The target was a DUF2442 domain-containing protein from Treponema.

Target sequence: MHEKNGIVYSDNPEPMLTVLEIKHMYSGVYMVKFSNDQIRLFDSTILKGEVFEPLSRPEIYENPMLKYGIVTWNNGQIDCSPEYMYKNSYEYNKSEIVVA

Starting minibinder: QNLIKIKIKSSEKFEIAKEIIEKAKNGMLSENYAIYKLSEELLGLEPPEKGTFELDLKKKRVTLNATFKGKKYKVIVKQ

The two are predicted to dock like this:
């Protein structure tokens, strides 16, 4: 993304990374399978700001949903981009997940 | 190639589109996610195969270019 003469331009038209599966593990930490077939752990407690305040409650963080491959909570009022989740996730040991 | 042009004059839609782009500029959203949110808010469509956006604060204008299954859209939102 760049700015020229007061106009903001997007730079990169690459296809969007998506989430194929998400499972709540414990206390707002999720096992996330991405469209690149990687499985990673995402800690949602890093999400800051007023919009994410409901994620402090178990009835919200225990119930993630998917919308067009995007993780949502609270009936779609909260979302988190797959790219943000991927960049801020931890690699998961594939040998522990191989059992479907 | 068919280009579908959509012009929207709406202060509400402009402010929504502006906010999405500003969040991406501030690193709160990726560019691809911002393009998806613009597609959703302006077109009611899924994430595009390709997309670009422009925000012109002086002209109070947001432009979204997006491709869905080979169809090209140009959406202009002006306050």
């Amino acid at each position: 993304m760049h700015e020229k003469n007061g106009i903001v331009y997007s730079d990169n038209p690459e296809p969007m990374l998506t989430v194929l599966e998400i499972k709540h593990m414990y206390s707002g930490v999720y096992m996330v399978k991405f469209s690149n077939d990687q499985i990673r752990l995402f800690d949602s407690t890093i999400l800051k700001g007023e919009v994410f305040e409901p994620l402090s409650r178990p009835e919200i963080y225990e119930n993630p949903m998917l919308k067009y491959g995007i993780v949502t909570w609270n009936n779609g009022q909260i979302d988190c981009s797959p790219e943000y989740m991927y960049k801020n996730s931890y690699e998961y040991n594939k040998s522990e997940i191989v059992v479907a | 190639q068919n280009l579908i042009k959509i012009k929207i004059k709406s202060s509400e839609k402009f402010e929504i589109a502006k906010e999405i782009i500003e969040k991406a500029k501030n690193g709160m959203l990726s560019e691809n996610y911002a393009i998806y949110k613009l597609s959703e808010e302006l077109l009611g469509l899924e994430p595009p195969e390709k997309g670009t956006f422009e925000l012109d604060l002086k002209k109070k204008r947001v432009t979204l270019n997006a491709t869905f299954k080979g169809k090209k859209y140009k959406v202009i939102v002006k306050q």

None of these binders was made or assayed; all structures and binding outcomes were computed.

## Variant 1: T63I

Thr63 lay in the third strand of the starting binder, which had no reliable bound model. Against that design, T63I was predicted to leave binding about the same. The variant could not be placed reliably either, and the start remained the current lead.

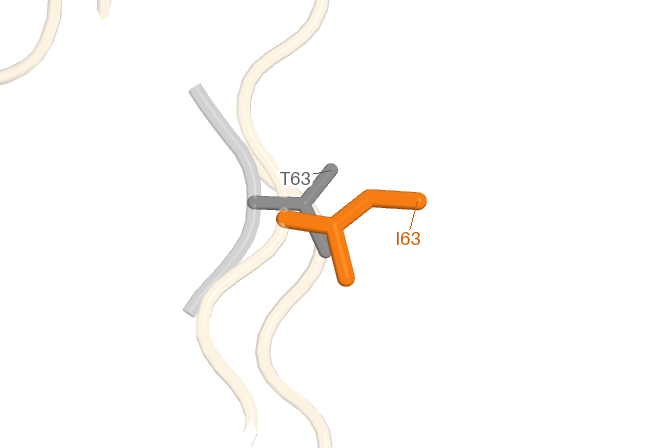
T63I, with no target residue near enough to draw; close-ups show old side chains in gray, new ones in orange and target residues in blue. Only one of the repeated predictions is pictured each time, with dashes for its possible hydrogen bonds; only those that persist from model to model count as bonds in the text.

## Variant 2: P47K

Pro47 sat in a binder loop, with no assignable contacts. With P47K, predicted affinity rose, and the variant became the current lead. A credible complex emerged, with Lys47 against target Tyr68. Lysine may have freed the loop while offering a long side chain to the ring.

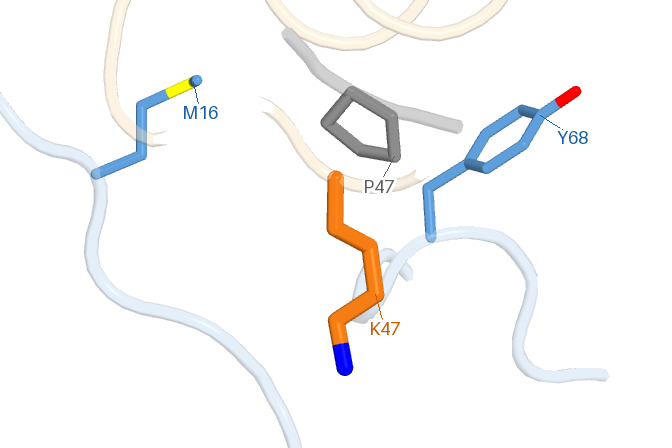
P47K with target Met16 and Tyr68.

## Variant 3: Y33F and L45K

Tyr33, in the binder's second helix, touched target Lys67, Tyr68, Ile70, Thr72 and Asp79; binder loop residue Leu45 had no consistent partner. On this prediction, Y33F with L45K made binding weaker, and both were dropped. The binding mode became uncertain, and the effects of losing a hydroxyl and adding a charge could not be separated.

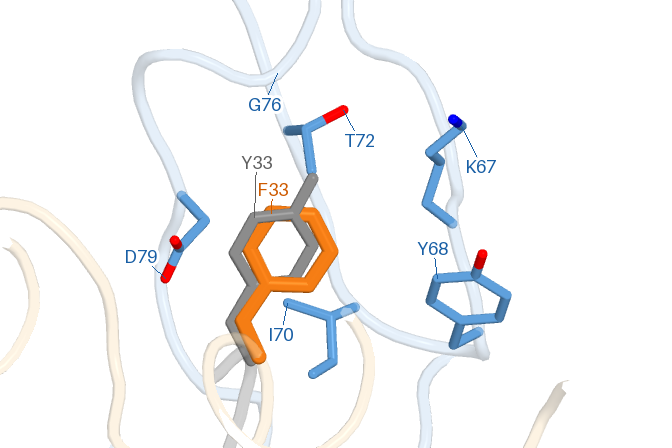
Y33F with target Lys67, Tyr68, Ile70, Thr72 and Asp79.

## Variant 4: T52I

Thr52, in the binder's second strand, grazed target Ser10. The prediction classed T52I as affinity-reducing, and the current lead stood. No dependable complex remained, a loss that so faint a contact did not explain.

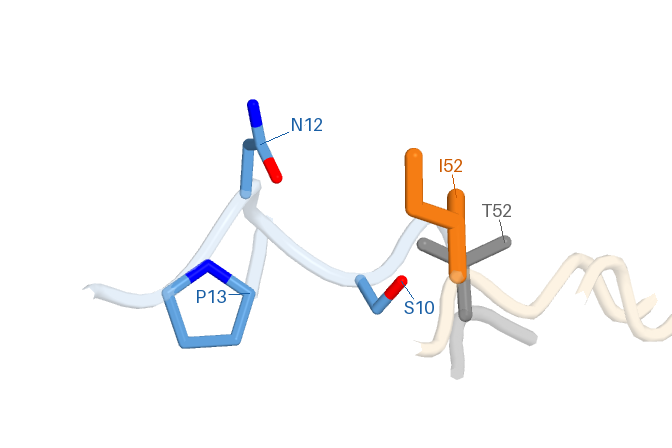
T52I with target Ser10, Asn12 and Pro13.

## Variant 5: Y33M and T52I

Y33M replaced the binder tyrosine lying across the target's Tyr68 and Ile70 patch, while T52I again replaced the threonine near target Ser10. This variant was expected to bind more tightly than the current lead, and both mutations were kept.

Met33 touched target Tyr68, Ile70 and Asp79, and Ile52 met target Pro13. Binder Ala24 and Lys50 gained contacts with target Met1 and Pro15, respectively, and binder Glu49 formed a backbone hydrogen bond with target Met16. Only Y33M distinguished this design from variant 4, so methionine helped, at least alongside Ile52, perhaps because its flexibility let the binder settle.

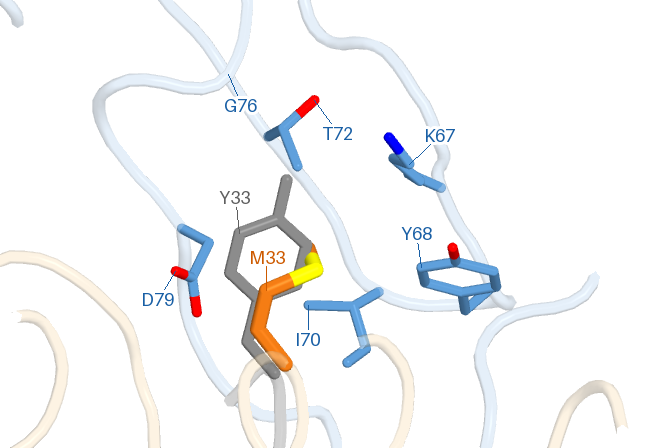
Y33M with target Lys67, Tyr68, Ile70, Thr72 and Asp79.

## Variant 6: M28I

Met28, in a binder loop, brushed target Gln77 and Asp79. Under M28I, predicted binding was far worse, and the mutation was discarded. The binder lost its defined placement. Isoleucine branches next to the backbone, at the beta carbon, and may have strained the loop.

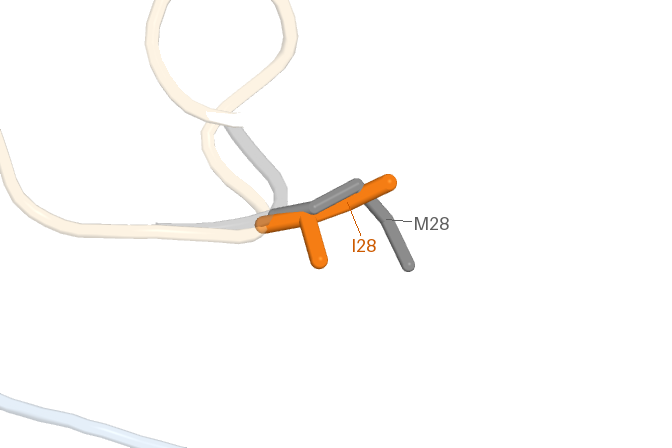
M28I, with no target residue near enough to draw.

## Variant 7: E31D

Glu31, in the binder's second helix, hydrogen-bonded to the backbone of target Met1 and Asp11 and touched target Ser10, despite Asp11's nearby negative charge. E31D was predicted to give a far poorer binder than the current lead and was rejected. No reliable complex formed. Aspartate kept the charge but was probably too short for those bonds.

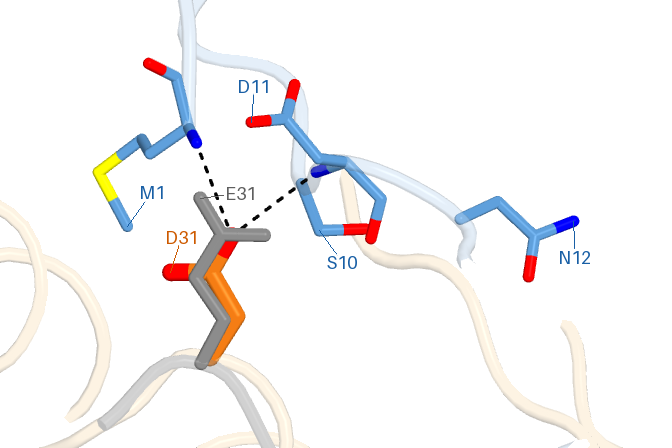
E31D with target Met1, Ser10, Asp11 and Asn12.

## Variant 8: K47L

Binder loop residue Lys47 rested against target Tyr68. With K47L, computed affinity fell sharply, so lysine stayed. The model no longer settled on a binding mode, suggesting that lysine's reach or charge mattered more than hydrophobicity.

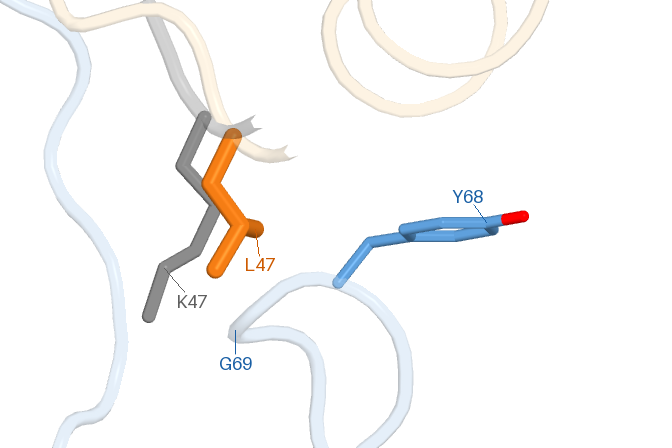
K47L with target Tyr68 and Gly69.

## Variant 9: E31F and K50E

Binder Glu31 bonded to the backbone of target Met1 and Asp11, while Lys50, in the binder's second strand, touched target Pro15. On this prediction, E31F with K50E made binding much weaker, and neither was kept. The complex became uncertain. Lost hydrogen bonds, a new negative charge near target Glu14, or both could have been responsible.

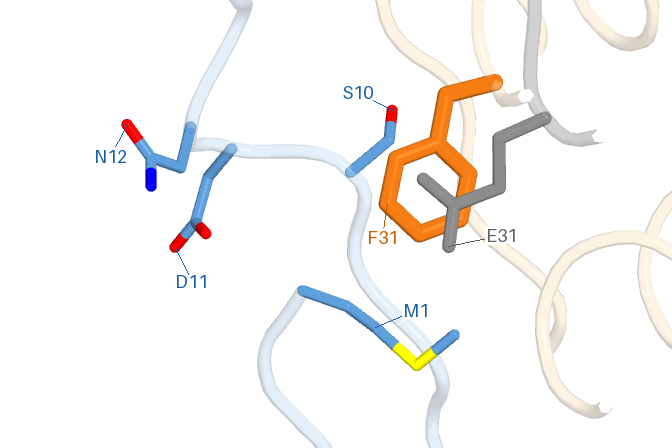
E31F with target Met1, Ser10, Asp11 and Asn12.

## Variant 10: K50H and L55I

Along the binder's second strand, Lys50 touched target Pro15 and Leu55 shared a backbone hydrogen bond with target Val8. The prediction classed K50H with L55I as strongly affinity-reducing, and both were dropped.

Yet His50 touched target Pro13 and Glu14 and bonded to the Pro13 backbone, while Ile55 kept its hydrogen bond and also leaned on Val8. Target Lys67 gained contact with binder Met33 and no longer lay near the like charge of binder Lys37. These contacts did not explain the result.

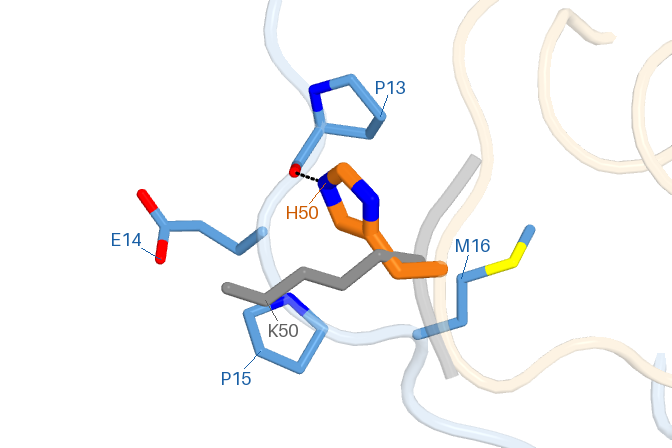
K50H with target Pro13, Glu14, Pro15 and Met16.

## Variant 11: F53A

Phe53, in the binder's second strand, lay against target Met1 and Ser10, its backbone hydrogen-bonded to Ser10. The F53A variant was expected to bind more weakly than the current lead and was set aside. Ala53 kept the hydrogen bonds but lost the packing, and binder Lys25 shifted from target Met1 to Glu3 and Val8. The ring probably filled space that a methyl group could not.

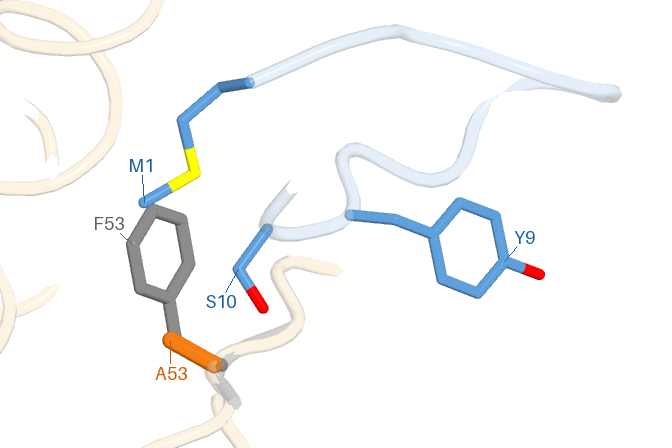
F53A with target Met1, Tyr9 and Ser10.

## Variant 12: L55V

Binder Leu55 paired through its backbone with target Val8. Under L55V, modelled binding was far worse, so leucine stayed. No trustworthy complex remained. Valine generally suits strands, but both beta-branched replacements here appeared in much poorer variants, hinting that leucine's shape mattered.

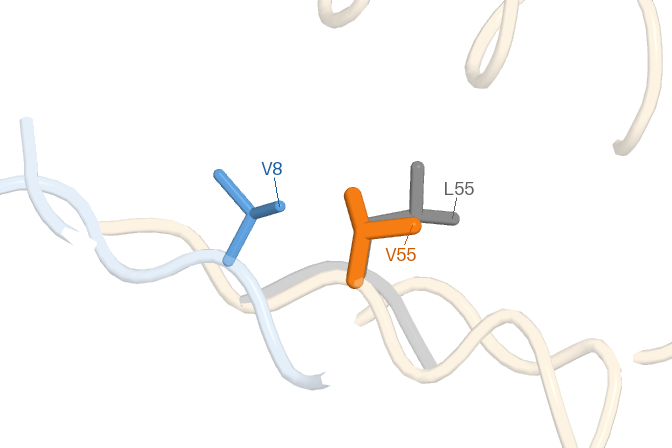
L55V with target Val8.

## Variant 13: N32Q

Asn32, in the binder's second helix, touched target Ile70 and Ser81 and hydrogen-bonded to target Glu83. N32Q was predicted to give a better binder, which became the current lead. Gln32 lay against target Met16, Ile70 and Pro82 and bonded to the backbone of target Leu17. The extra methylene probably brought that backbone within the amide's reach.

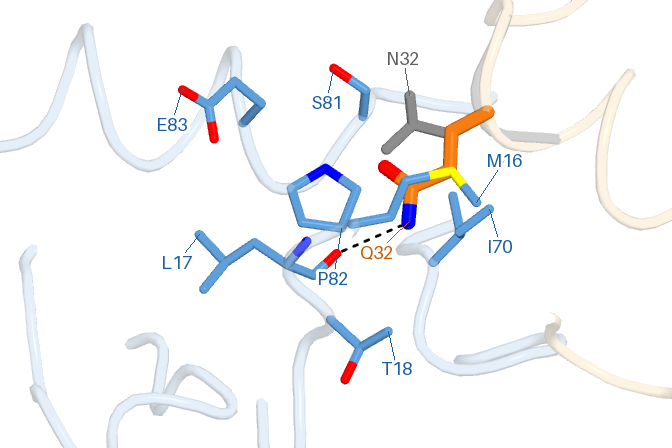
N32Q with target Met16, Leu17, Ile70, Ser81, Pro82 and Glu83.

## Variant 14: Q32M

Binder Gln32 combined nonpolar contacts with its bond to target Leu17. With Q32M, predicted affinity fell, and glutamine was retained. Met32 touched target Ile70 and Pro82 but lost Met16 and Leu17. Although binder Ile52 picked up contact with target Pro13, binder Glu49 and Lys50 lost their hold on target Met16 and Pro15. The amide had probably helped anchor this target loop.

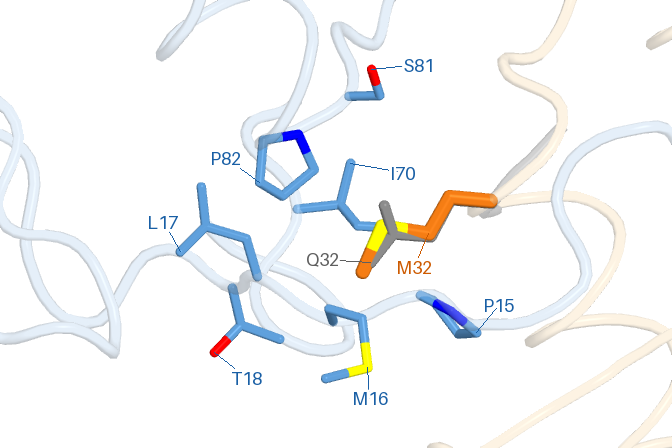
Q32M with target Pro15, Met16, Leu17, Ile70 and Pro82.

## Variant 15: G27S

Gly27, in a binder loop, skimmed target Val51. On this prediction, G27S made no appreciable difference to binding, and it was not adopted. Ser27 made the same marginal contact, apparently finding no useful partner for its hydroxyl.

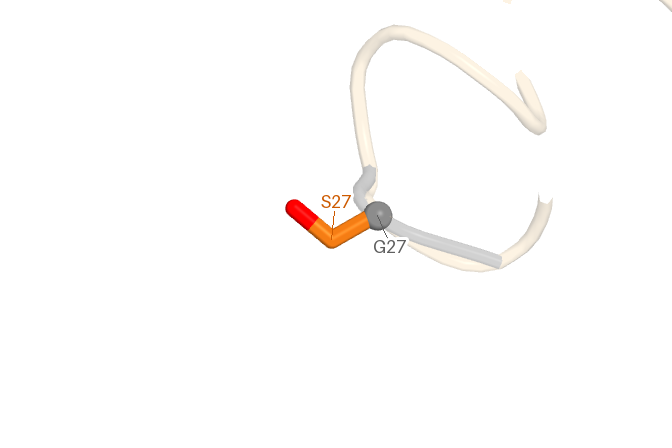
G27S, with no target residue near enough to draw.

## Variant 16: Y36F

Tyr36, in the binder's second helix, contacted target Met16, Tyr68 and Ile70. The prediction classed Y36F as affinity-enhancing, and the variant became the current lead. Phe36 kept those partners and added target Thr18. Without the hydroxyl, the ring probably sat more comfortably on this largely nonpolar patch.

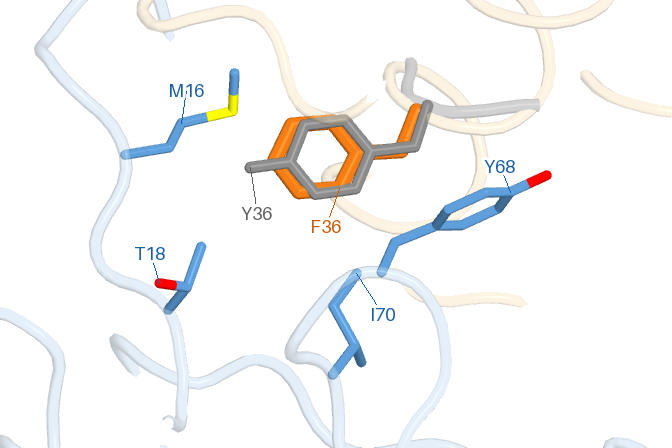
Y36F with target Met16, Thr18, Tyr68 and Ile70.

## Variant 17: F53R

Binder Phe53 still lay against target Met1 and paired with target Ser10. The F53R variant was expected to bind far more weakly than the current lead and was rejected. Arg53 held no lasting contact, binder Lys25 lost target Met1, binder Glu31 lost its bond to that residue, and binder Lys50 left target Pro15. A charge in the ring's place seemingly disrupted even the backbone pairing that alanine had preserved.

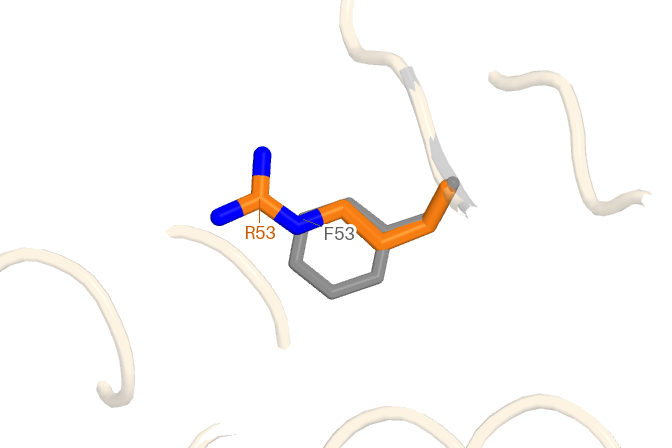
F53R, with the old binder laid onto the new pose and no target residue near enough to draw.

## What the predictions favored

The best design was variant 16, carrying Y33M, N32Q, Y36F, P47K and T52I. It had a confidently modelled interface and was predicted to bind far better than the start.

Final sequence: QNLIKIKIKSSEKFEIAKEIIEKAKNGMLSEQMAIFKLSEELLGLEKPEKGIFELDLKKKRVTLNATFKGKKYKVIVKQ

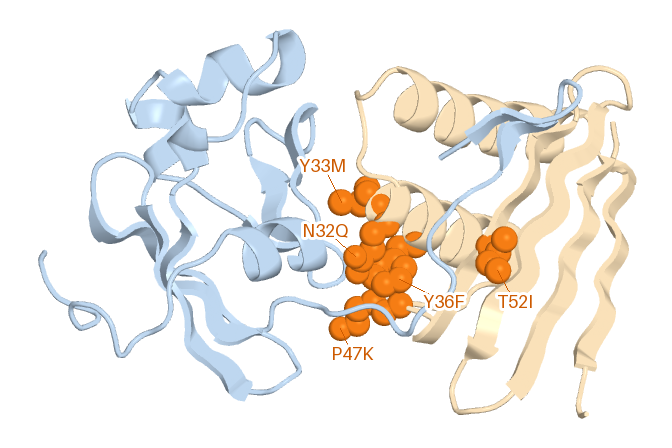
The final complex, with the target pale blue, the binder pale orange and side chains that differ from the start as orange spheres.

The predictions favored an interface built mainly on the binder's second helix and second strand. On the helix, flexible Met33 and aromatic Phe36 covered target Tyr68 and Ile70, with Phe36 also reaching target Met16 and Thr18. Binder positions 31 and 32 suited long polar side chains able to bond to the target backbone: glutamate for Met1, Asp11 and Asn12, and glutamine for Leu17. In the flanking binder loops, Ser30 bonded to target Asp79, and position 47 favored lysine against target Tyr68.

On the strand, binder Glu49, Phe53 and Leu55 made backbone hydrogen bonds with target Met16, Ser10 and Val8, respectively, while binder Lys50 and Ile52 rested on target Pro15 and Pro13. Side chains mattered even where backbones paired, with an aromatic ring preferred at 53 and leucine at 55.

The predictions disfavored shortening binder Glu31, removing the amide at 32, and placing leucine at 47, alanine or arginine at 53, or valine at 55. Faint contact did not make a position safe to change: G27S was tolerated, but M28I sharply reduced predicted binding, and T52I without Y33M also weakened it.